How can a small helical protein grip a surface that mixes acidic side chains with aromatic rings? That is the problem posed by this site on a bacterial DUF2442 domain-containing protein, where carboxylates need partners to replace any water they give up and rings need something to rest against. All structures and outcomes here are computed predictions, judged at the interface, rather than measurements.

Target: MNISPKSVRFDESTMWVTLEDGQILTVPLAQFPALLNATPAQRQDCETSAYGLHWDALDEDISIEGLIVGKPIAKPATHTNASALSAR

Starting minibinder, 67 residues: PNVDEMTISQVVALARRLVDSGNVDEGVGVLERAKAKGRATDEEFENGMDFVMYAVKRRLRRLAAAQ

The binder meets the target with helices 1 and 3. Each mutant is made from, and compared with, the running best, initially the starting design.

Binder Tyr54, in helix 3, hydrogen-bonds to target Glu47 and rests against His54, while binder Arg58 pairs with target Asp56, Asp59 and Asp61. Is Y54E with R58P predicted to weaken the interaction?

Prediction: Yes, it weakens, and no reliable binding mode emerges. Glutamate may be repelled by the acidic surface, and proline probably disrupts the helix, so either could be responsible.

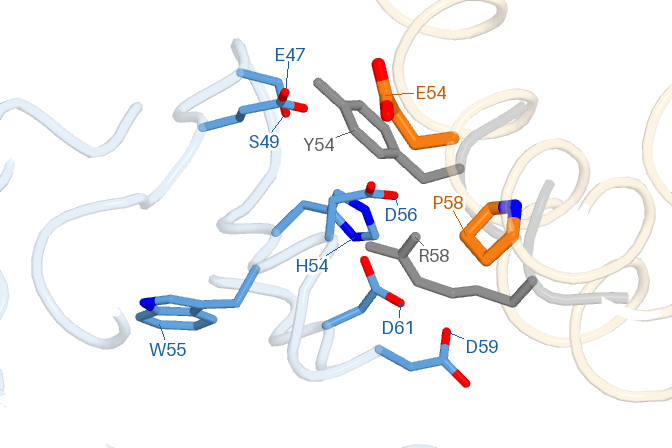
R58P and Y54E, with old side chains gray, new ones orange, and target residues, including Glu47, His54 and Asp59, blue. Dashes in these pictures mark polar contacts in a single prediction; only those that persist from model to model count as bonds in the text.

Binder Arg61, further along helix 3, forms salt bridges with target Asp56 and Asp59 and hydrogen-bonds to the Asp56 backbone. It changes together with binder Tyr54. Briefly: Y54N plus R61H, and modelled binding?

Prediction: Impairs it. The binder cannot be placed with confidence. Both replacements are shorter, and histidine is mostly uncharged, so the original partners may go unsatisfied.

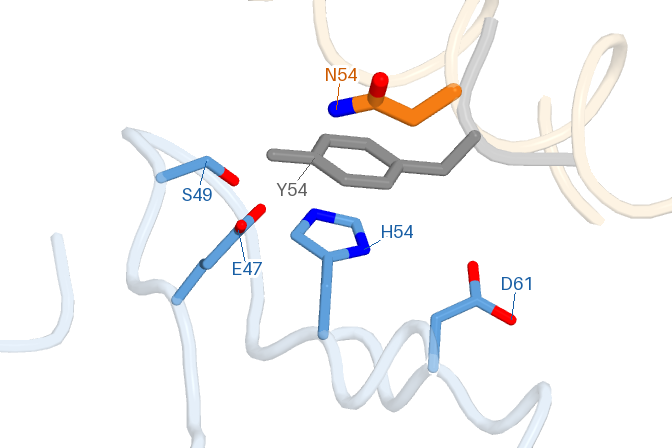
Y54N near target Glu47 and His54.

Binder Arg16, in helix 1, forms a salt bridge with target Asp61, while binder Thr41, in a loop, makes no lasting contact. Is R16Q with T41S bad news for predicted binding?

Prediction: No, good news: binding rises, and both changes are kept. Gln16 hydrogen-bonds to the backbone of target Asp61. Binder Ser9 gains contact with target Asn2 and Glu65, and binder Gln10 with Glu65. Glutamine plausibly lets helix 1 settle better, although its effect is not separated from that of T41S.

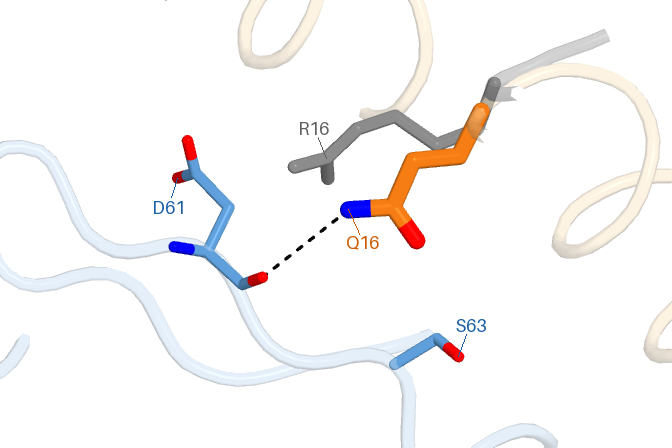
R16Q near target Asp61 and Ser63.

Binder Tyr54 still engages target Glu47 and His54, and binder Arg58 now simply leans on target Asp59. Should Y54F with R58K weaken or strengthen the association?

Prediction: Weakens it. Phe54 keeps target His54 and Lys58 keeps target Asp59, but the bond to Glu47 disappears. The missing hydroxyl is the likelier cause, though lysine may contribute.

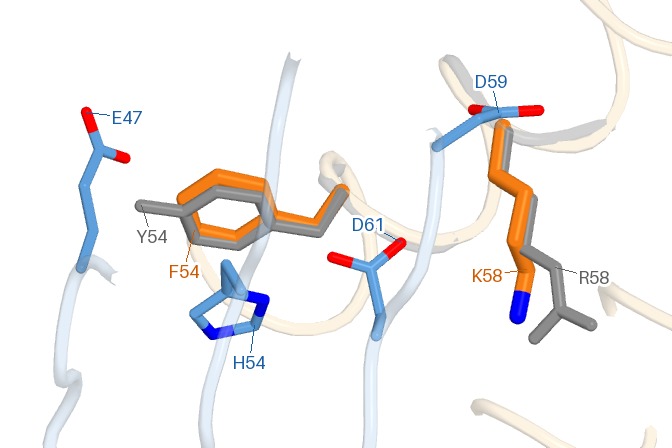
Y54F and R58K near target Glu47, His54 and Asp59.

Binder Gln10, in helix 1, touches target Glu65, and binder Lys57, in helix 3, pairs with target Asp56. Should the mutant with Q10R and K57N bind worse than the running best?

Prediction: Yes, worse. Arg10 touches Glu65 without forming a salt bridge, Asn57 loses Asp56, and binder Arg61 lets go of that aspartate's backbone. The looser hold on target Asp56 probably explains the decline.

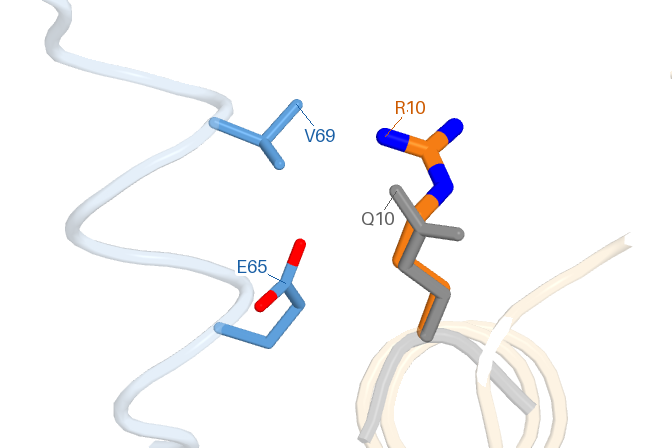
Q10R near target Glu65 and Val69.

Binder Gln16 holds the backbone of target Asp61, and binder Asn47, in helix 3, lies against target Ala50 and Tyr51. Is Q16R with N47D expected to weaken the interaction?

Prediction: Yes, greatly, leaving no dependable arrangement. Since the starting design accommodates Arg16, suspicion falls on Asp47, which brings negative charge toward an acidic site, but it is not tested alone.

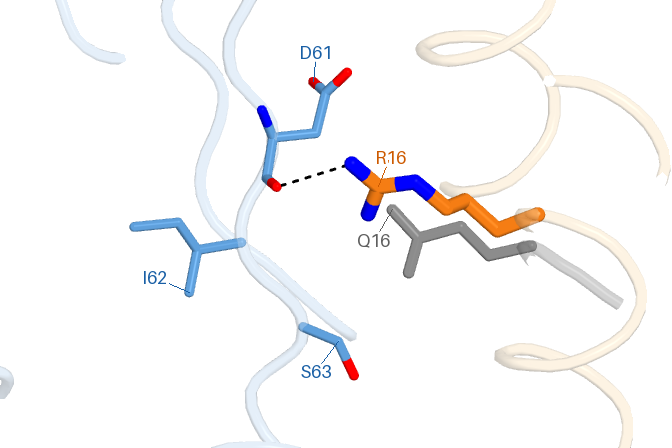
Q16R near target Asp61, Ile62 and Ser63.

Binder Ser9, in helix 1, touches target Asn2 and Tyr51 and hydrogen-bonds to Glu65. Briefly: S9M and computed binding?

Prediction: Essentially no effect, so serine stays. Met9 reaches target Ile3, Tyr51, Ile64 and Glu65, and binder Ile8 meets Tyr51 too. The added packing seems to offset the lost hydrogen bond.

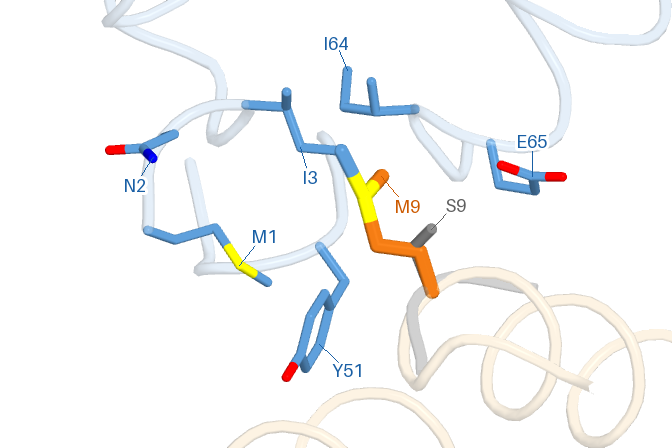
S9M near target Ile3, Tyr51, Ile64 and Glu65.

Binder Phe51, in helix 3, nestles among target Tyr51, Gly52, His54 and Ser63, a turn from where binder Asn47 meets target Ala50 and Tyr51. Is N47I with F51N bad news for modelled binding?

Prediction: Yes, binding suffers badly, and the complex becomes uncertain. A small amide probably cannot fill the space of a central aromatic ring, though Ile47 may share the blame.

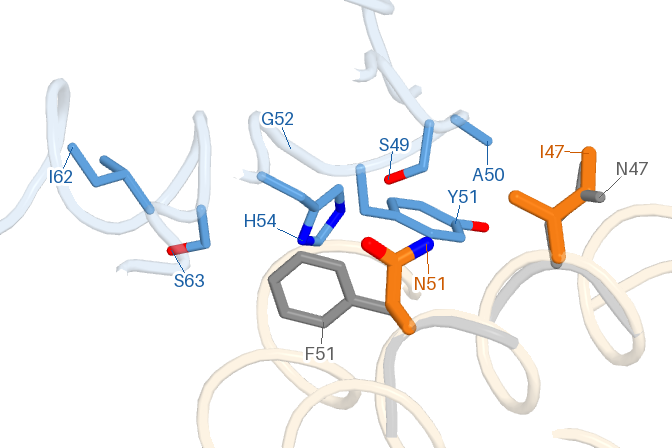
F51N and N47I near target Ala50, Tyr51, His54 and Ser63.

Binder Ala13, in helix 1, touches target Glu65, while binder Ala34, in helix 2, has no regular target partner. Should A13H with A34M weaken or strengthen the association?

Prediction: Strengthens it greatly, and both changes carry forward. His13 hydrogen-bonds to target Ser63 and lies against Glu65 and Gly66, while target Tyr51 trades binder Ser9 for Ile8. Histidine seems to fill space with a ring that also offers a polar partner. Met34 stays off the interface, but an indirect contribution remains possible.

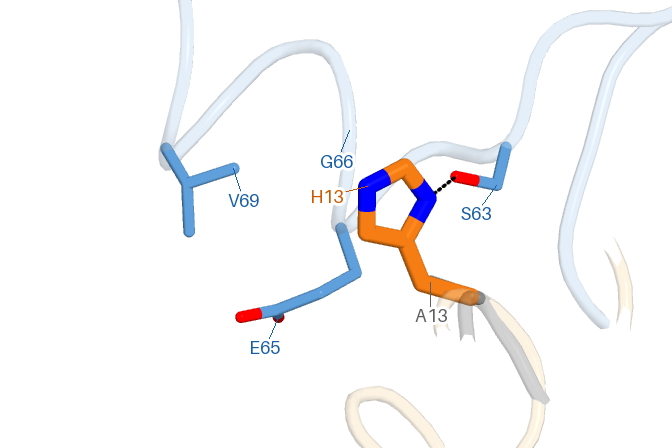
A13H near target Ser63, Glu65 and Gly66.

Binder Asp20, in helix 1, has no consistent contact with the target at this stage. Should the D20N mutant bind worse than the running best?

Prediction: Yes, far worse, with no trustworthy placement of the binder. The contacts do not explain this result.

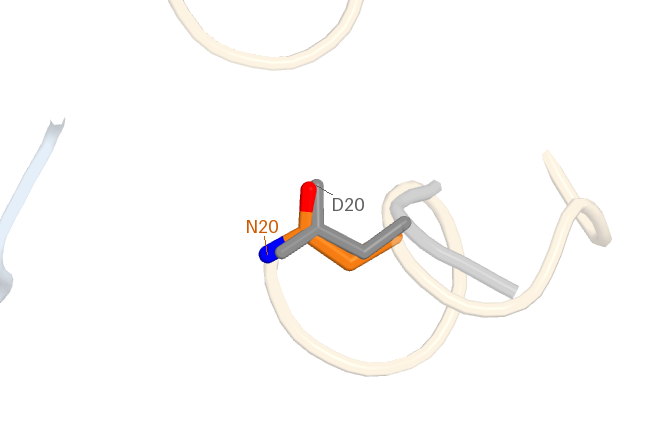
D20N, with no target residue close enough to draw.

Binder Ser9 now only grazes target Asn2, Tyr51 and Glu65, and binder Ala55, in helix 3, hardly reaches target Asp61. Is S9Y with A55R predicted to weaken the interaction?

Prediction: No, it is essentially unaffected, and neither change is kept. Tyr9 settles against all three neighbours and hydrogen-bonds to the target's Asn2 backbone. Arg55 pairs with target Asp61, and binder Arg58 with target Asp56 and Asp59. However, binder Ile8 loses target Tyr51, and binder Gln10 and His13 lose target Glu65, so gains and losses may cancel.

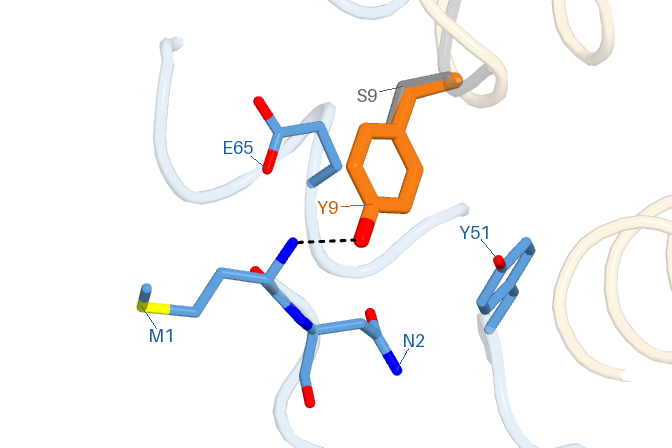
S9Y near target Asn2, Tyr51 and Glu65.

Binder Ala55 offers only a methyl group toward target Asp61. Briefly: A55V and predicted binding?

Prediction: Improves it, and valine joins the running best. Val55 rests on Asp61, binder Ser9 meets target Glu65, and binder His13 reaches target Ile73 and hydrogen-bonds to the Lys71 backbone. A little extra bulk apparently closes a gap and may help seat helix 1.

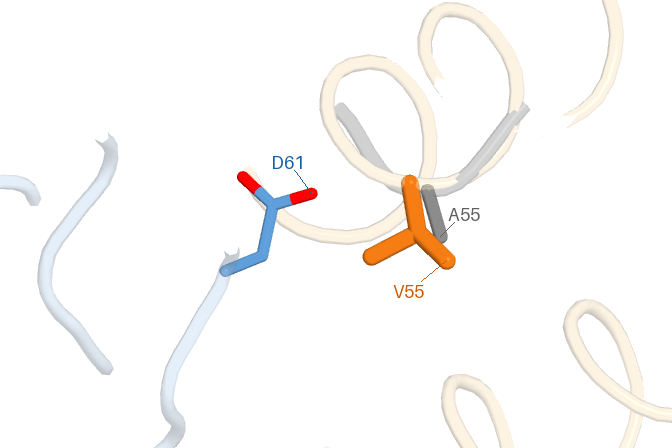
A55V near target Asp61.

Binder Ile8, in helix 1, leans on target Tyr51, and binder Lys57 pairs with target Asp56. Is I8V with K57R bad news for computed binding?

Prediction: Yes, binding suffers. Val8 keeps Tyr51, but Arg57 finds no stable partner. Binder Ser9 rearranges its contacts, and binder His13 loses target Lys71. The lost salt bridge is a likely cause, suggesting that positive charge alone is insufficient at position 57.

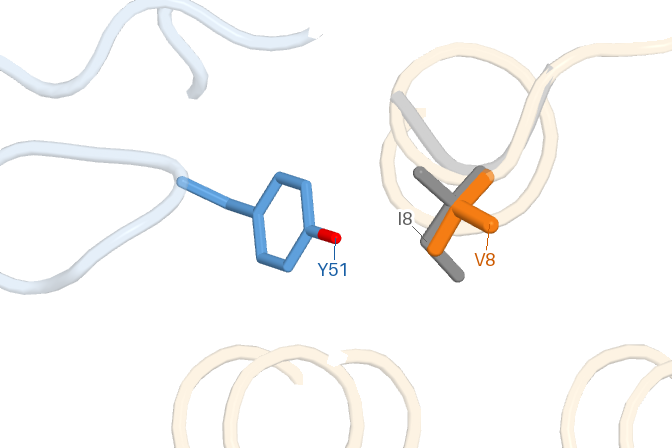
I8V near target Tyr51.

Binder Ser9 now hydrogen-bonds to target Asn2 and touches Glu65, while binder Asp20 has acquired a salt bridge to target Lys75. Should S9P with D20N weaken or strengthen the association?

Prediction: Does neither, so the running best stands. Pro9 touches Asn2 and Glu65, and Asn20 loses the salt bridge. Binder His13 releases target Lys71 and Ile73, and binder Gln16 also leaves Ile73. Proline may be tolerated because it lies near the start of the helix. The contacts do not explain why D20N, so costly alone in an earlier background, is tolerated here.

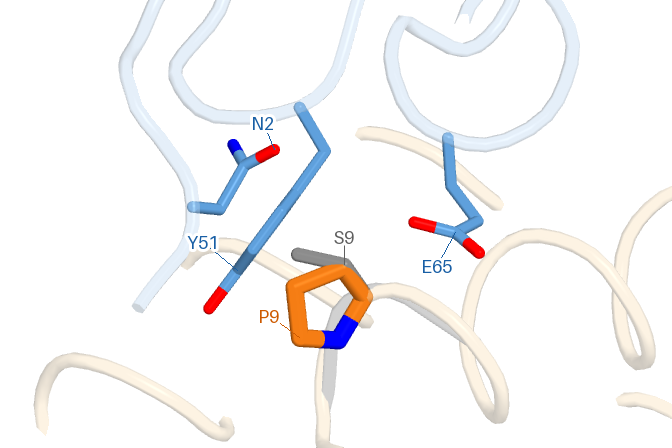
S9P near target Asn2, Tyr51 and Glu65.

With binder Ser9 again on target Asn2 and Glu65, and binder Lys57 on target Asp56, should the mutant with S9P and K57R bind worse than the running best?

Prediction: Yes, worse. Pro9 touches target Tyr51, Arg57 misses Asp56, and binder His13 and Gln16 lose the same contacts as in the previous mutant. Every mutant replacing Lys57 loses its salt bridge and fares worse, which implicates that change without isolating it.

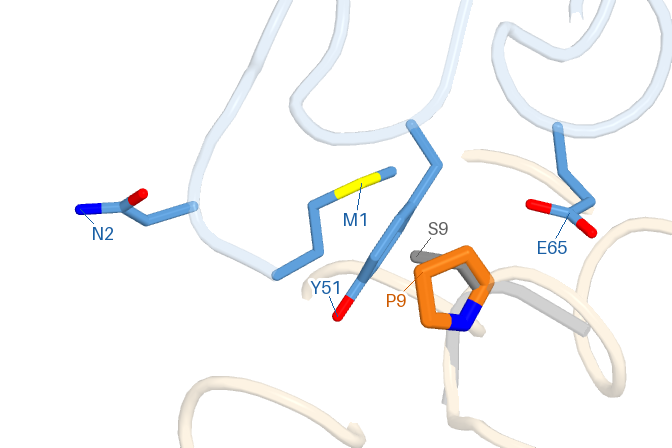
S9P near target Met1, Asn2, Tyr51 and Glu65.

Binder Gln16 hydrogen-bonds to the backbone of target Asp61 and touches Ile73. Is Q16M expected to weaken the interaction?

Prediction: Yes, it weakens. Met16 lies against target Ser63, and binder His13 loses target Lys71 and Ile73. Methionine is similar in length but lacks the amide, so the missing backbone hydrogen bond is the probable cause.

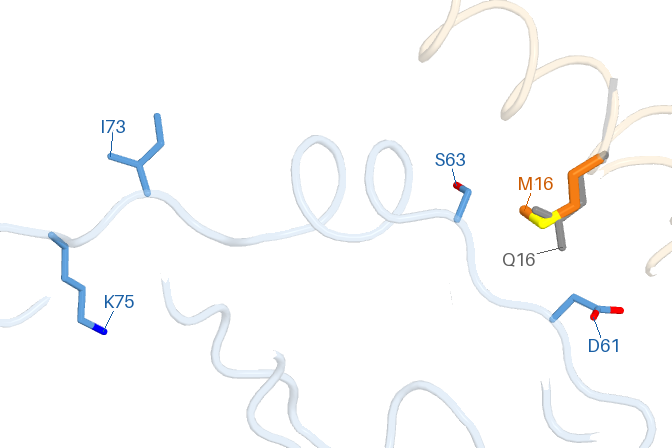
Q16M near target Asp61, Ser63 and Ile73.

Binder Tyr54 offers its hydroxyl to target Glu47 and its ring to target His54. Briefly: Y54L and modelled binding?

Prediction: Impairs it. Leu54 still touches His54, and binder Arg58 gains packing against target Asp56, but the Glu47 bond is gone. As with phenylalanine, nonpolar contact alone appears insufficient.

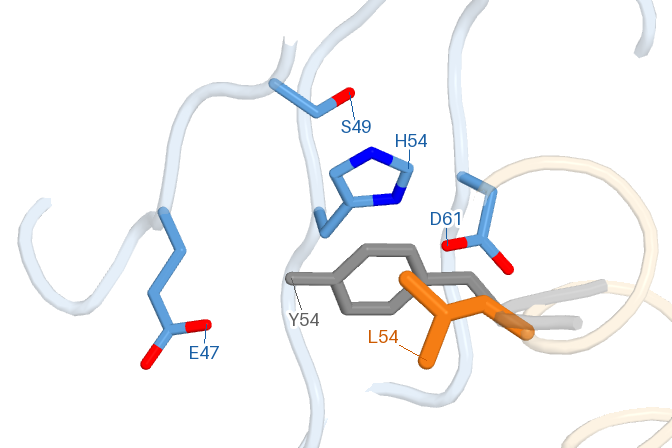
Y54L near target Glu47 and His54.

The best design overall carries A13H, R16Q, A34M, T41S and A55V. It is predicted to bind far better than the start, with a confidently modelled interface.

Final sequence: PNVDEMTISQVVHLAQRLVDSGNVDEGVGVLERMKAKGRASDEEFENGMDFVMYVVKRRLRRLAAAQ

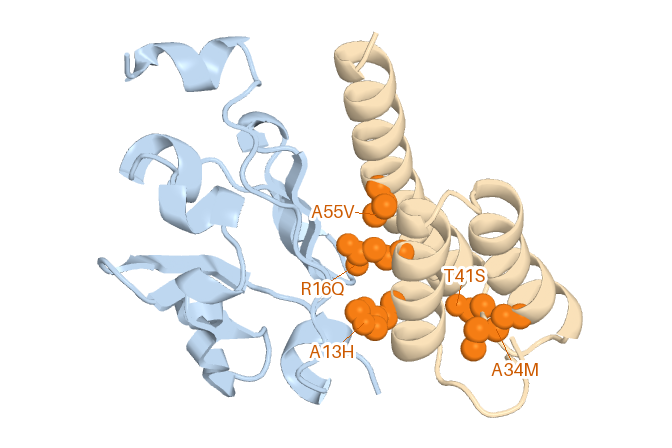
The final complex, with the target pale blue, the binder pale orange and side chains that differ from the start as orange spheres.

On binder helix 3, the predictions favor an aromatic centre with positive charges beside it. Phe51 fits among target Tyr51, Gly52 and His54, and binder Tyr54 supplies both a ring for His54 and a hydroxyl for target Glu47. The binder's neutral Asn47 and compact Val55 complete the packing, while its Lys57, Arg58 and Arg61 meet the target's cluster of Asp56, Asp59 and Asp61. Apart from positions 54 and 55, this evidence comes from paired changes.

On helix 1, they favor hydrogen-bonding side chains: histidine at 13 for target Ser63 and the Lys71 backbone, and glutamine at 16 for the target's Asp61 backbone. Binder position 9 accepts varied side chains without clear gain, and binder Asp20 is safest retained. The changes to avoid are those that put proline or new acids on the binding face of helix 3, remove its rings or tyrosine hydroxyl, or replace Lys57, even with arginine.